Antibody Fv substitutions against a bS18 alanine N-acetyltransferase

The binder covers a patch of strands, a helix and neighbouring loops on the [ribosomal protein bS18]-alanine N-acetyltransferase from Rhodobacterales. This surface mixes leucines and aromatic rings with both positive and negative charges.

Target sequence: MNTLPQPSEFAHIHALAFRESRPWEAAEFEALLQSPYVFWVGDSHGFALGRALAGESELLTIAVRPEFQQKGIGRRLMAAYHEKAAECEATQFFLEVSRDNKAAINLYKSCDYRTTTSRKGYYLRPDGQRVDALIMARDTT

Starting Fv: VH: QVQLQQSGTELKKPGASVKISCKATGYTFTDSRFEWIKQRPGHGLEWIGEIVPKRGKTNYNENFKGKATFTANTSSNTVYMQLSSLTSEDSAVYYCARLGRPRDVRYWGQGTLVTVSA VL: DIVMTQSQKFMSTSVGDRVSVTCKASQNIFRYLAWYQEKPGQSPKTLIYSADLRHSGVPDRFTGSASGTDFTLTITNVQSEDLAEYFCQQYFDIPSTFGGGTKLEIK

This is the structural model for those sequences.
């Protein structure tokens, strides 16, 4: 089941997974998927979206349907993501994550990512509060 | 502190080629992506392309395919751009720029003036 | 190719003023935008990366911001040494592209 999904399918899963933050719109996924450097892994349970260019890969987002969370799918998606990024010759990896997304941060730390910097107040929550973004990287040496 | 030192001014005749060097100091070469940028008065800045020295991976602006060729010598921390079949349109200042980690911050070389005239 | 438009080619200001340099992308580039300063006789220097992150050593009077595809470099308390040309660059997609530049003149 490796057919290219519609941008609306990505947006739907993302909206289900990201209830405490602004879910990405179908138009945003459409814009990203038009890039030849953007790739994805996963299925109807969850997905990860990456952008690999010039030896670097950025994890753009990872989303797992709530009913399938806590079943190791996030770690399997990260493994598939790294494998696909390596096929695109990436050896350096980074991502941005909300400071308050403890589950995602723990997942990324388990994959040898560490925080390198932050963007203050980057994420706007529905209640009007702003939350920092952490930039995390996996260093090959 | 990251420093990029480019080779000096080049005076060339039409039809010749030129190879510009960009030597990097103050960091590990394997962590970097390098870009080449052309600047002509009145034409703004043009991205020529990029190279990741560790992998030899290159991406070229379509407008410069066949004109520019990138290479790297990892033991000397140097990237190169060769421009072939020079014309007067190739007269410009050429910059190399190195991208830091995470890959967004650019450090610019001092520029190399290439003048092509008969 | 993604076109980056700096609609103001020239701007004139005075020491102490506030100015805003604008840059518009022809499509969504998310936050993959940098601002550069090129002073007369010098190579470009990075001011802002990732749309709003200041490079090390850049004074806090330089601020980057974004709204959709509209990007702004704001300079408060303009100083005489800010006489320069300012360029934006998108690095979302290849080929990477630059705005046409905005020359800031200090009266």
């Amino acid at each position: 089941m490796n057919t290219l999904p519609q941008p609306s399918e990505f947006a739907h899963i993302h909206a289900l997974a990201f209830r405490e933050s602004r879910p990405w719109e179908a138009a945003e996924f459409e814009a990203l998927l038009q890039s030849p450097y953007v790739f994805w892994v996963g299925d109807s349970h969850g997905f990860a979206l990456g952008r690999a260019l010039a030896g670097e890969s950025e994890l753009l987002t990872i989303a797992v349907r709530p009913e399938f969370q806590q079943k190791g799918i996030g770690r399997r998606l990260m493994a598939a993501y790294h494998e696909k990024a390596a096929e695109c010759e990436a050896t350096q990896f980074f991502l941005e994550v909300s400071r308050d997304n403890k589950a995602a941060i723990n997942l990324y730390k388990s994959c040898d990512y560490r925080t390198t910097t932050s963007r203050k107040g980057y994420y706007l929550r529905p209640d009007g509060q702003r939350v920092d973004a952490l930039i995390m990287a996996r260093d090959t040496t | 502190q990251v420093q990029l030192q480019q080779s000096g001014t080049e005076l060339k005749k039409p039809g010749a080629s030129v190879k510009i060097s960009c030597k990097a100091t103050g960091y590990t070469f394997t962590d970097s992506r390098f870009e080449w940028i052309k600047q002509r008065p009145g034409h703004g800045l043009e991205w020529i392309g990029e190279i990741v020295p560790k992998r030899g991976k290159t991406n070229y602006n379509e407008n410069f395919k066949g004109k520019a060729t990138f290479t790297a010598n990892t033991s000397s921390n140097t990237v190169y751009m060769q421009l072939s079949s020079l014309t007067s349109e190739d007269s410009a200042v050429y910059y190399c720029a190195r991208l830091g980690r995470p890959r967004d911050v650019r450090y610019w070389g001092q520029g190399t003036l290439v003048t092509v005239s008969a | 190719d993604i076109v980056m438009t700096q609609s103001q080619k020239f701007m004139s200001t005075s020491v102490g003023d506030r100015v805003s340099v604008t840059c518009k992308a022809s499509q969504n580039i998310f936050r993959y935008l940098a601002w550069y300063q090129e002073k007369p006789g010098q190579s470009p220097k990075t001011l802002i990366y990732s749309a709003d992150l200041r490079h090390s050593g850049v004074p806090d009077r330089f601020t980057g911001s974004a709204s959709g595809t509209d990007f702004t470099l704001t300079i408060t308390n303009v100083q005489s040494e800010d006489l320069a040309e300012y360029f934006c660059q998108q690095y979302f997609d290849i080929p990477s592209t630059f705005g046409g530049g905005t020359k800031l003149e200090i009266k």

HC and LC mark the binder's heavy and light chains, each numbered sequentially rather than by an antibody scheme. All structures and outcomes here are computed, not measured, and real binding may differ.

1. Checked in silico, K to R at HC position 57 looks like a downgrade from the starting design. Neither side chain at this CDR-H2 site holds a steady target contact. Elsewhere, HC L99 gains packing against target A54 and LC F92 against target S35, so the contacts do not explain the loss. The starting design remains the current lead.

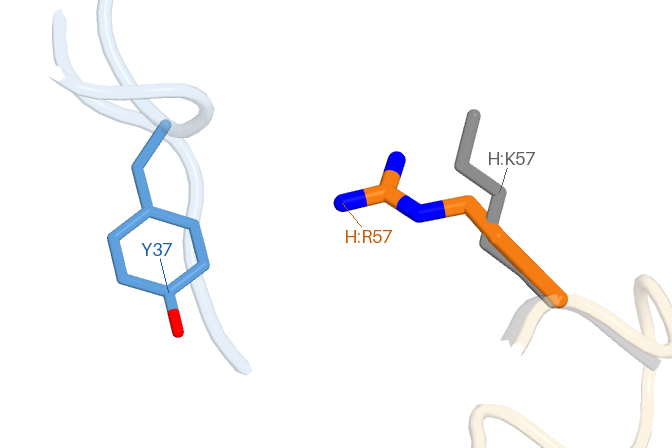
K to R at HC position 57 near target Y37, with the old side chain gray, the new one orange and the target blue. In every panel, a dashed line is a polar contact in that particular model; only those that persist from model to model count as bonds in the text.

2. Predicted binding after Y to P at LC position 32, F to A at LC position 92 and I to S at LC position 94 is far weaker. In the current lead, LC Y32 in CDR-L1 hydrogen-bonds to target E58, while LC F92 and I94 in CDR-L3 rest against target L32 and Y37, respectively. The mutant cannot be placed reliably and is dropped. Removing a hydroxyl and so much hydrophobic bulk together probably undermines both loops.

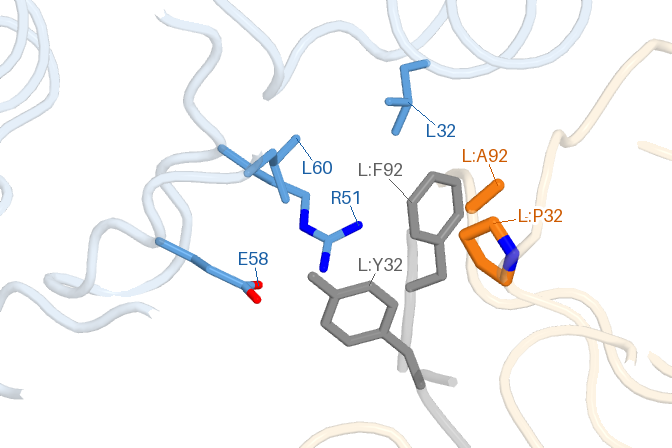
F to A at LC position 92 and Y to P at LC position 32, with target L32, R51 and E58.

3. The mutant with D to T at HC position 31, R to I at HC position 103 and R to W at LC position 31 seems, as modelled, to bind less strongly than the current lead. HC T31 only grazes target A54 and G55. HC I103 keeps the arginine's contact with target F94 and adds target L53 and E56. LC W31 trades a like-charge approach to target R119 for packing against target W24 and L60. However, the pose shifts and HC R101 stops packing against target Q92, which may outweigh those gains. None is kept.

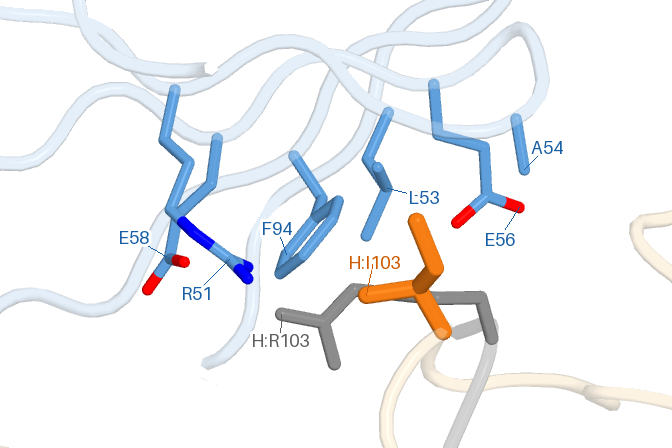
R to I at HC position 103, with target L53, E56 and F94.

4. Computed binding after R to W at HC position 103 is on par with that of the current lead. This CDR-H3 residue moves from target F94 to target I135, apparently exchanging one hydrophobic contact for a comparable one. Arginine stays.

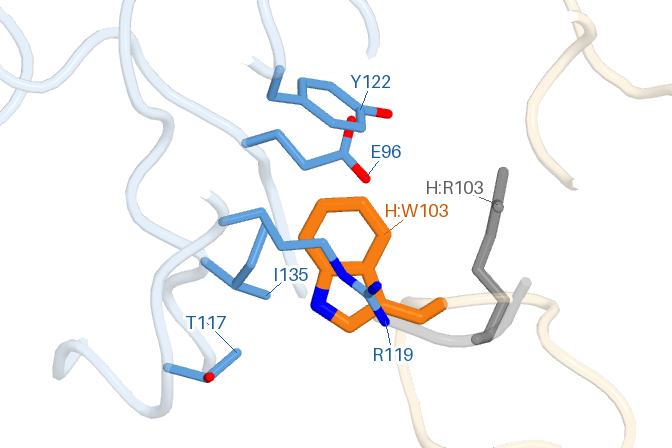
R to W at HC position 103, with target R119, Y122 and I135.

5. If we introduce D to V at LC position 93, we expect steady binding. The aspartate brushes target S35 and P36, whereas valine leans on target A31. HC K54 also gains a salt bridge to target E89, HC R101 a hydrogen bond to the target A54 backbone, and LC N28 packing against target E28. These additions bring no clear benefit, and the current lead stands.

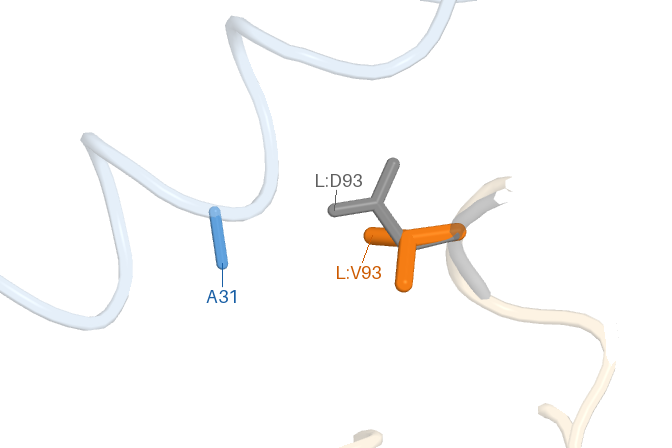
D to V at LC position 93, with target A31.

6. The mutant with I to L at LC position 94 outperforms the current lead in predicted binding. Both isomers sit against target Y37, and HC R103 gains contact with target L53. Leucine branches farther from the backbone, which may let it fit the aromatic ring more comfortably. This mutant becomes the current lead.

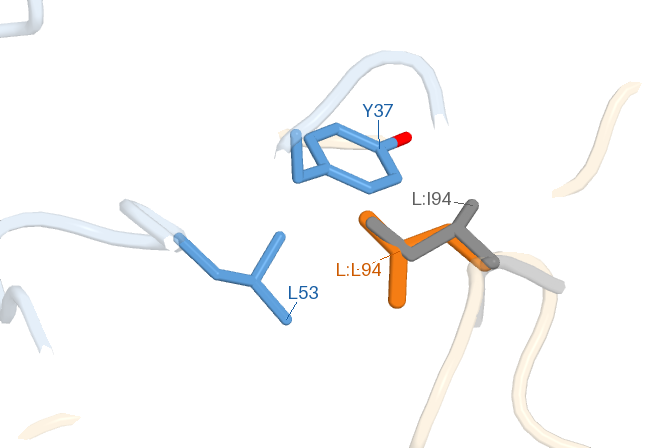
I to L at LC position 94, with target Y37 and L53.

7. Checked in silico, D to Y at HC position 31, R to H at HC position 33 and R to Q at HC position 101 together look like a downgrade. In CDR-H1, position 31 stays peripheral, while HC H33 turns a glancing contact into packing against target Y37 and L53. HC Q101 replaces packing against target Q92 with hydrogen bonds to it and the target A54 backbone, and touches target E56. HC R103 leaves target R51, L53 and E56, while HC D104 pairs with target R51 but approaches the like-charged target E56. That repulsion and the lost packing may explain the decline. The set is discarded.

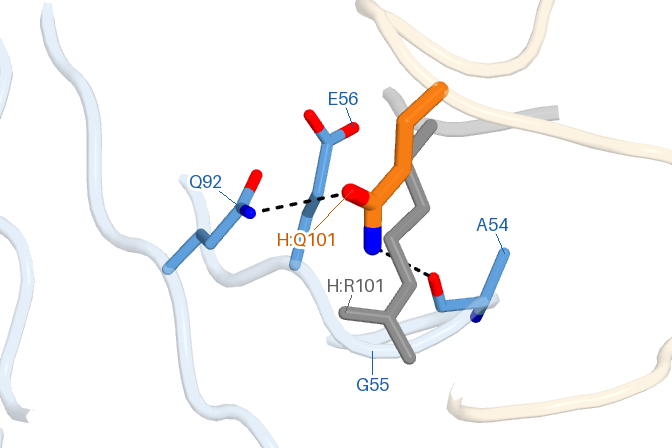
R to Q at HC position 101, with target A54, E56 and Q92.

8. Modelled binding after R to P at HC position 103 is weaker. Arginine lies against target L53 and E56, despite the nearby positive charge of target R51. Proline only skims target T116 and T117. Since tryptophan is tolerated in mutant 4, lost reach or a constrained loop seems a likelier cause than lost charge. Arginine is retained.

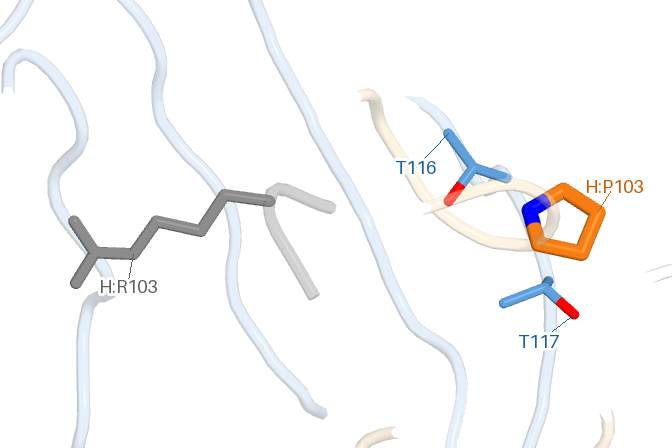
R to P at HC position 103, with target T116 and T117.

9. It seems from the prediction that the mutant with F to Y at LC position 30 binds far less strongly than the current lead. Phenylalanine spans target E28, A31 and L32 on the helix. Tyrosine keeps only target L32, and HC R103 loses target L53. The added hydroxyl probably lacks room or a polar partner, displacing the ring. Phenylalanine stays.

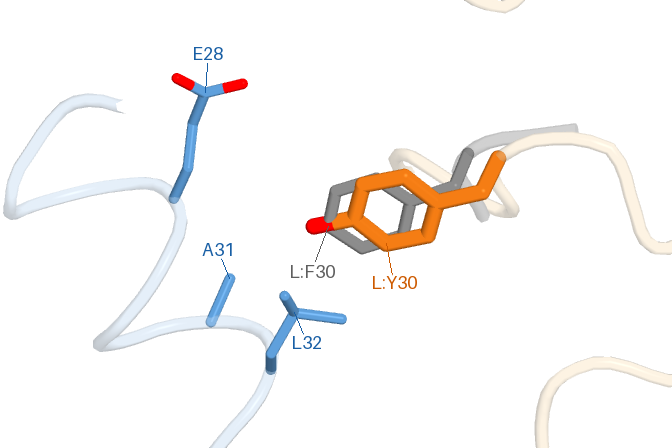
F to Y at LC position 30, with target E28, A31 and L32.

10. Predicted binding after N to D at HC position 59, R to N at HC position 101 and D to N at LC position 93 is better than that of the current lead. HC position 59 has no lasting contact either way, HC N101 gives up target Q92, and HC R103 loses target L53. Where aspartate only brushes the target loop, LC N93 hydrogen-bonds to target S35 and rests against target Y37. A neutral amide plausibly suits this uncharged stretch, though its contribution is not isolated. All three substitutions carry forward.

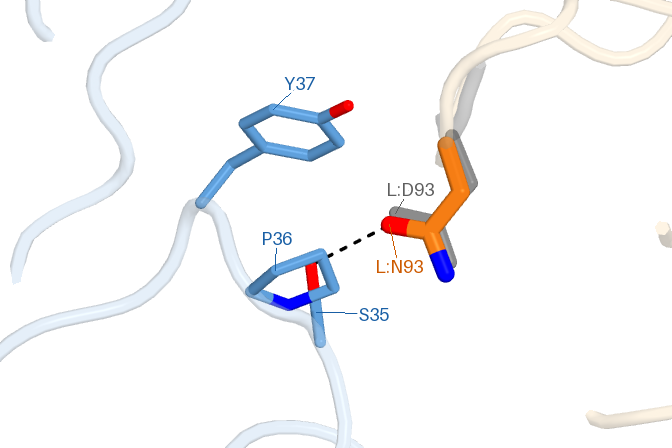
D to N at LC position 93, with target S35, P36 and Y37.

11. If we introduce D to T at LC position 52, we expect tighter binding. This CDR-L2 aspartate forms a salt bridge with target R119 in the starting design, but merely grazes target Y122 in the current lead. Threonine makes no stable contact, and HC R103 loses packing against target E56. The contacts leave the gain unexplained. The substitution joins the current lead.

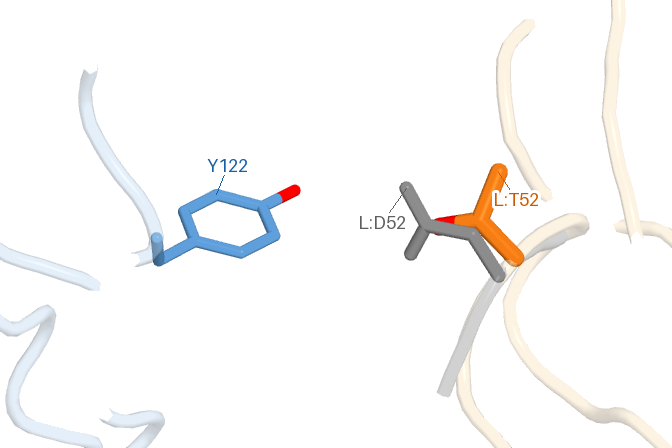
D to T at LC position 52, with target Y122.

12. The mutant with Y to R at LC position 32, L to Y at LC position 53 and F to L at LC position 92 greatly underperforms the current lead in computed binding. The Fv adopts a different pose. LC position 32 leaves target R51 and E58 for a salt bridge with target E96, close to the like-charged target R119. LC position 53 moves from target R119 and Y122 to target Y37, R51 and L53. LC position 92 abandons target L32, S35 and R51 for target R119. Losing both rings around target R51 probably unseats the light chain. The mutant is dropped.

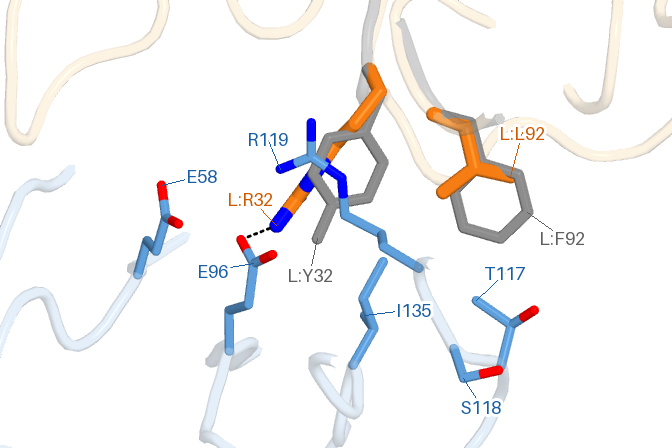
F to L at LC position 92 and Y to R at LC position 32, with target E58, E96 and R119.

13. Checked in silico, E to S at HC position 50, L to Y at LC position 53 and L to I at LC position 94 look like a wash. HC position 50 stays marginal. LC Y53 keeps target R119 but loses target Y122, which now hydrogen-bonds to LC S50. LC I94 loses target L53 but adds a backbone hydrogen bond to its packing against target Y37. HC D104 nears the like-charged target E96. Gains and losses may cancel, and the current lead is unchanged.

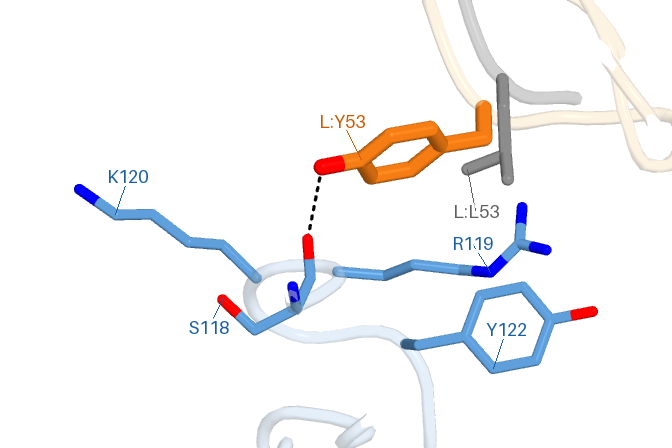
L to Y at LC position 53, with target R119 and Y122.

14. Predicted binding after R to H at HC position 103, R to M at LC position 31 and Y to F at LC position 32 is far weaker. No dependable pose emerges. In the current lead, HC R103 forms a salt bridge with target E56, hydrogen-bonds to target Q92 and touches target F94. Histidine is shorter and mostly neutral, and phenylalanine cannot make tyrosine's hydrogen bond to target E58. These losses probably outweigh any relief of repulsion between LC R31 and target R119. None is kept.

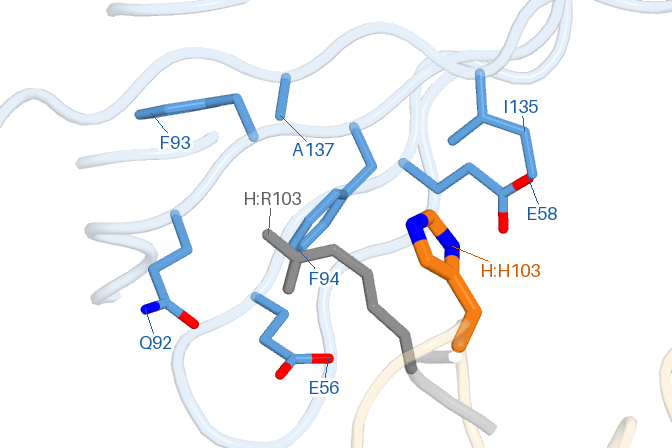
R to H at HC position 103, with target E56, Q92 and F94.

The best design is mutant 11, predicted to bind far better than the start, with a confidently modelled interface. It carries HC D59 and N101, and LC T52, N93 and L94.

Final Fv: VH: QVQLQQSGTELKKPGASVKISCKATGYTFTDSRFEWIKQRPGHGLEWIGEIVPKRGKTDYNENFKGKATFTANTSSNTVYMQLSSLTSEDSAVYYCARLGNPRDVRYWGQGTLVTVSA VL: DIVMTQSQKFMSTSVGDRVSVTCKASQNIFRYLAWYQEKPGQSPKTLIYSATLRHSGVPDRFTGSASGTDFTLTITNVQSEDLAEYFCQQYFNLPSTFGGGTKLEIK

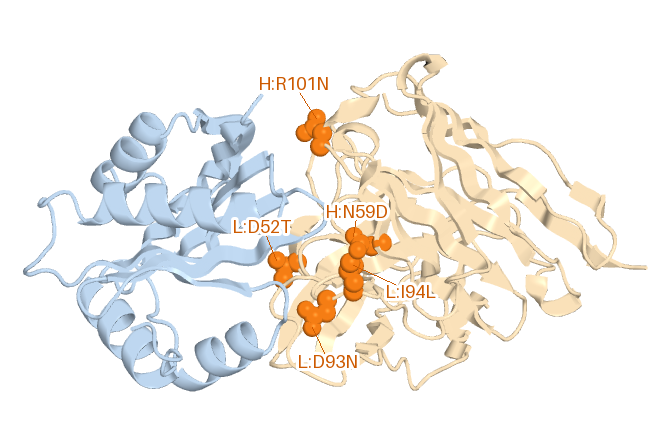
The final complex, with the target pale blue, the binder pale orange and the substituted side chains as orange spheres.

The predictions favor an interface carried largely by the light chain. They prefer phenylalanines at LC positions 30 and 92 against the target helix, and a tyrosine at LC position 32 that covers target R51 and hydrogen-bonds to target E58. The best design also sets a neutral amide at LC position 93 beside target S35, leucine at LC position 94 against target Y37 and L53, and leucine at LC position 53 against target R119 and Y122. HC position 103 favors a large side chain, with arginine reaching target E56, Q92 and F94. The predictions argue against a hydroxyl on LC F30, proline at HC position 103, arginine at HC position 57, and removing the rings at LC positions 32 and 92 together.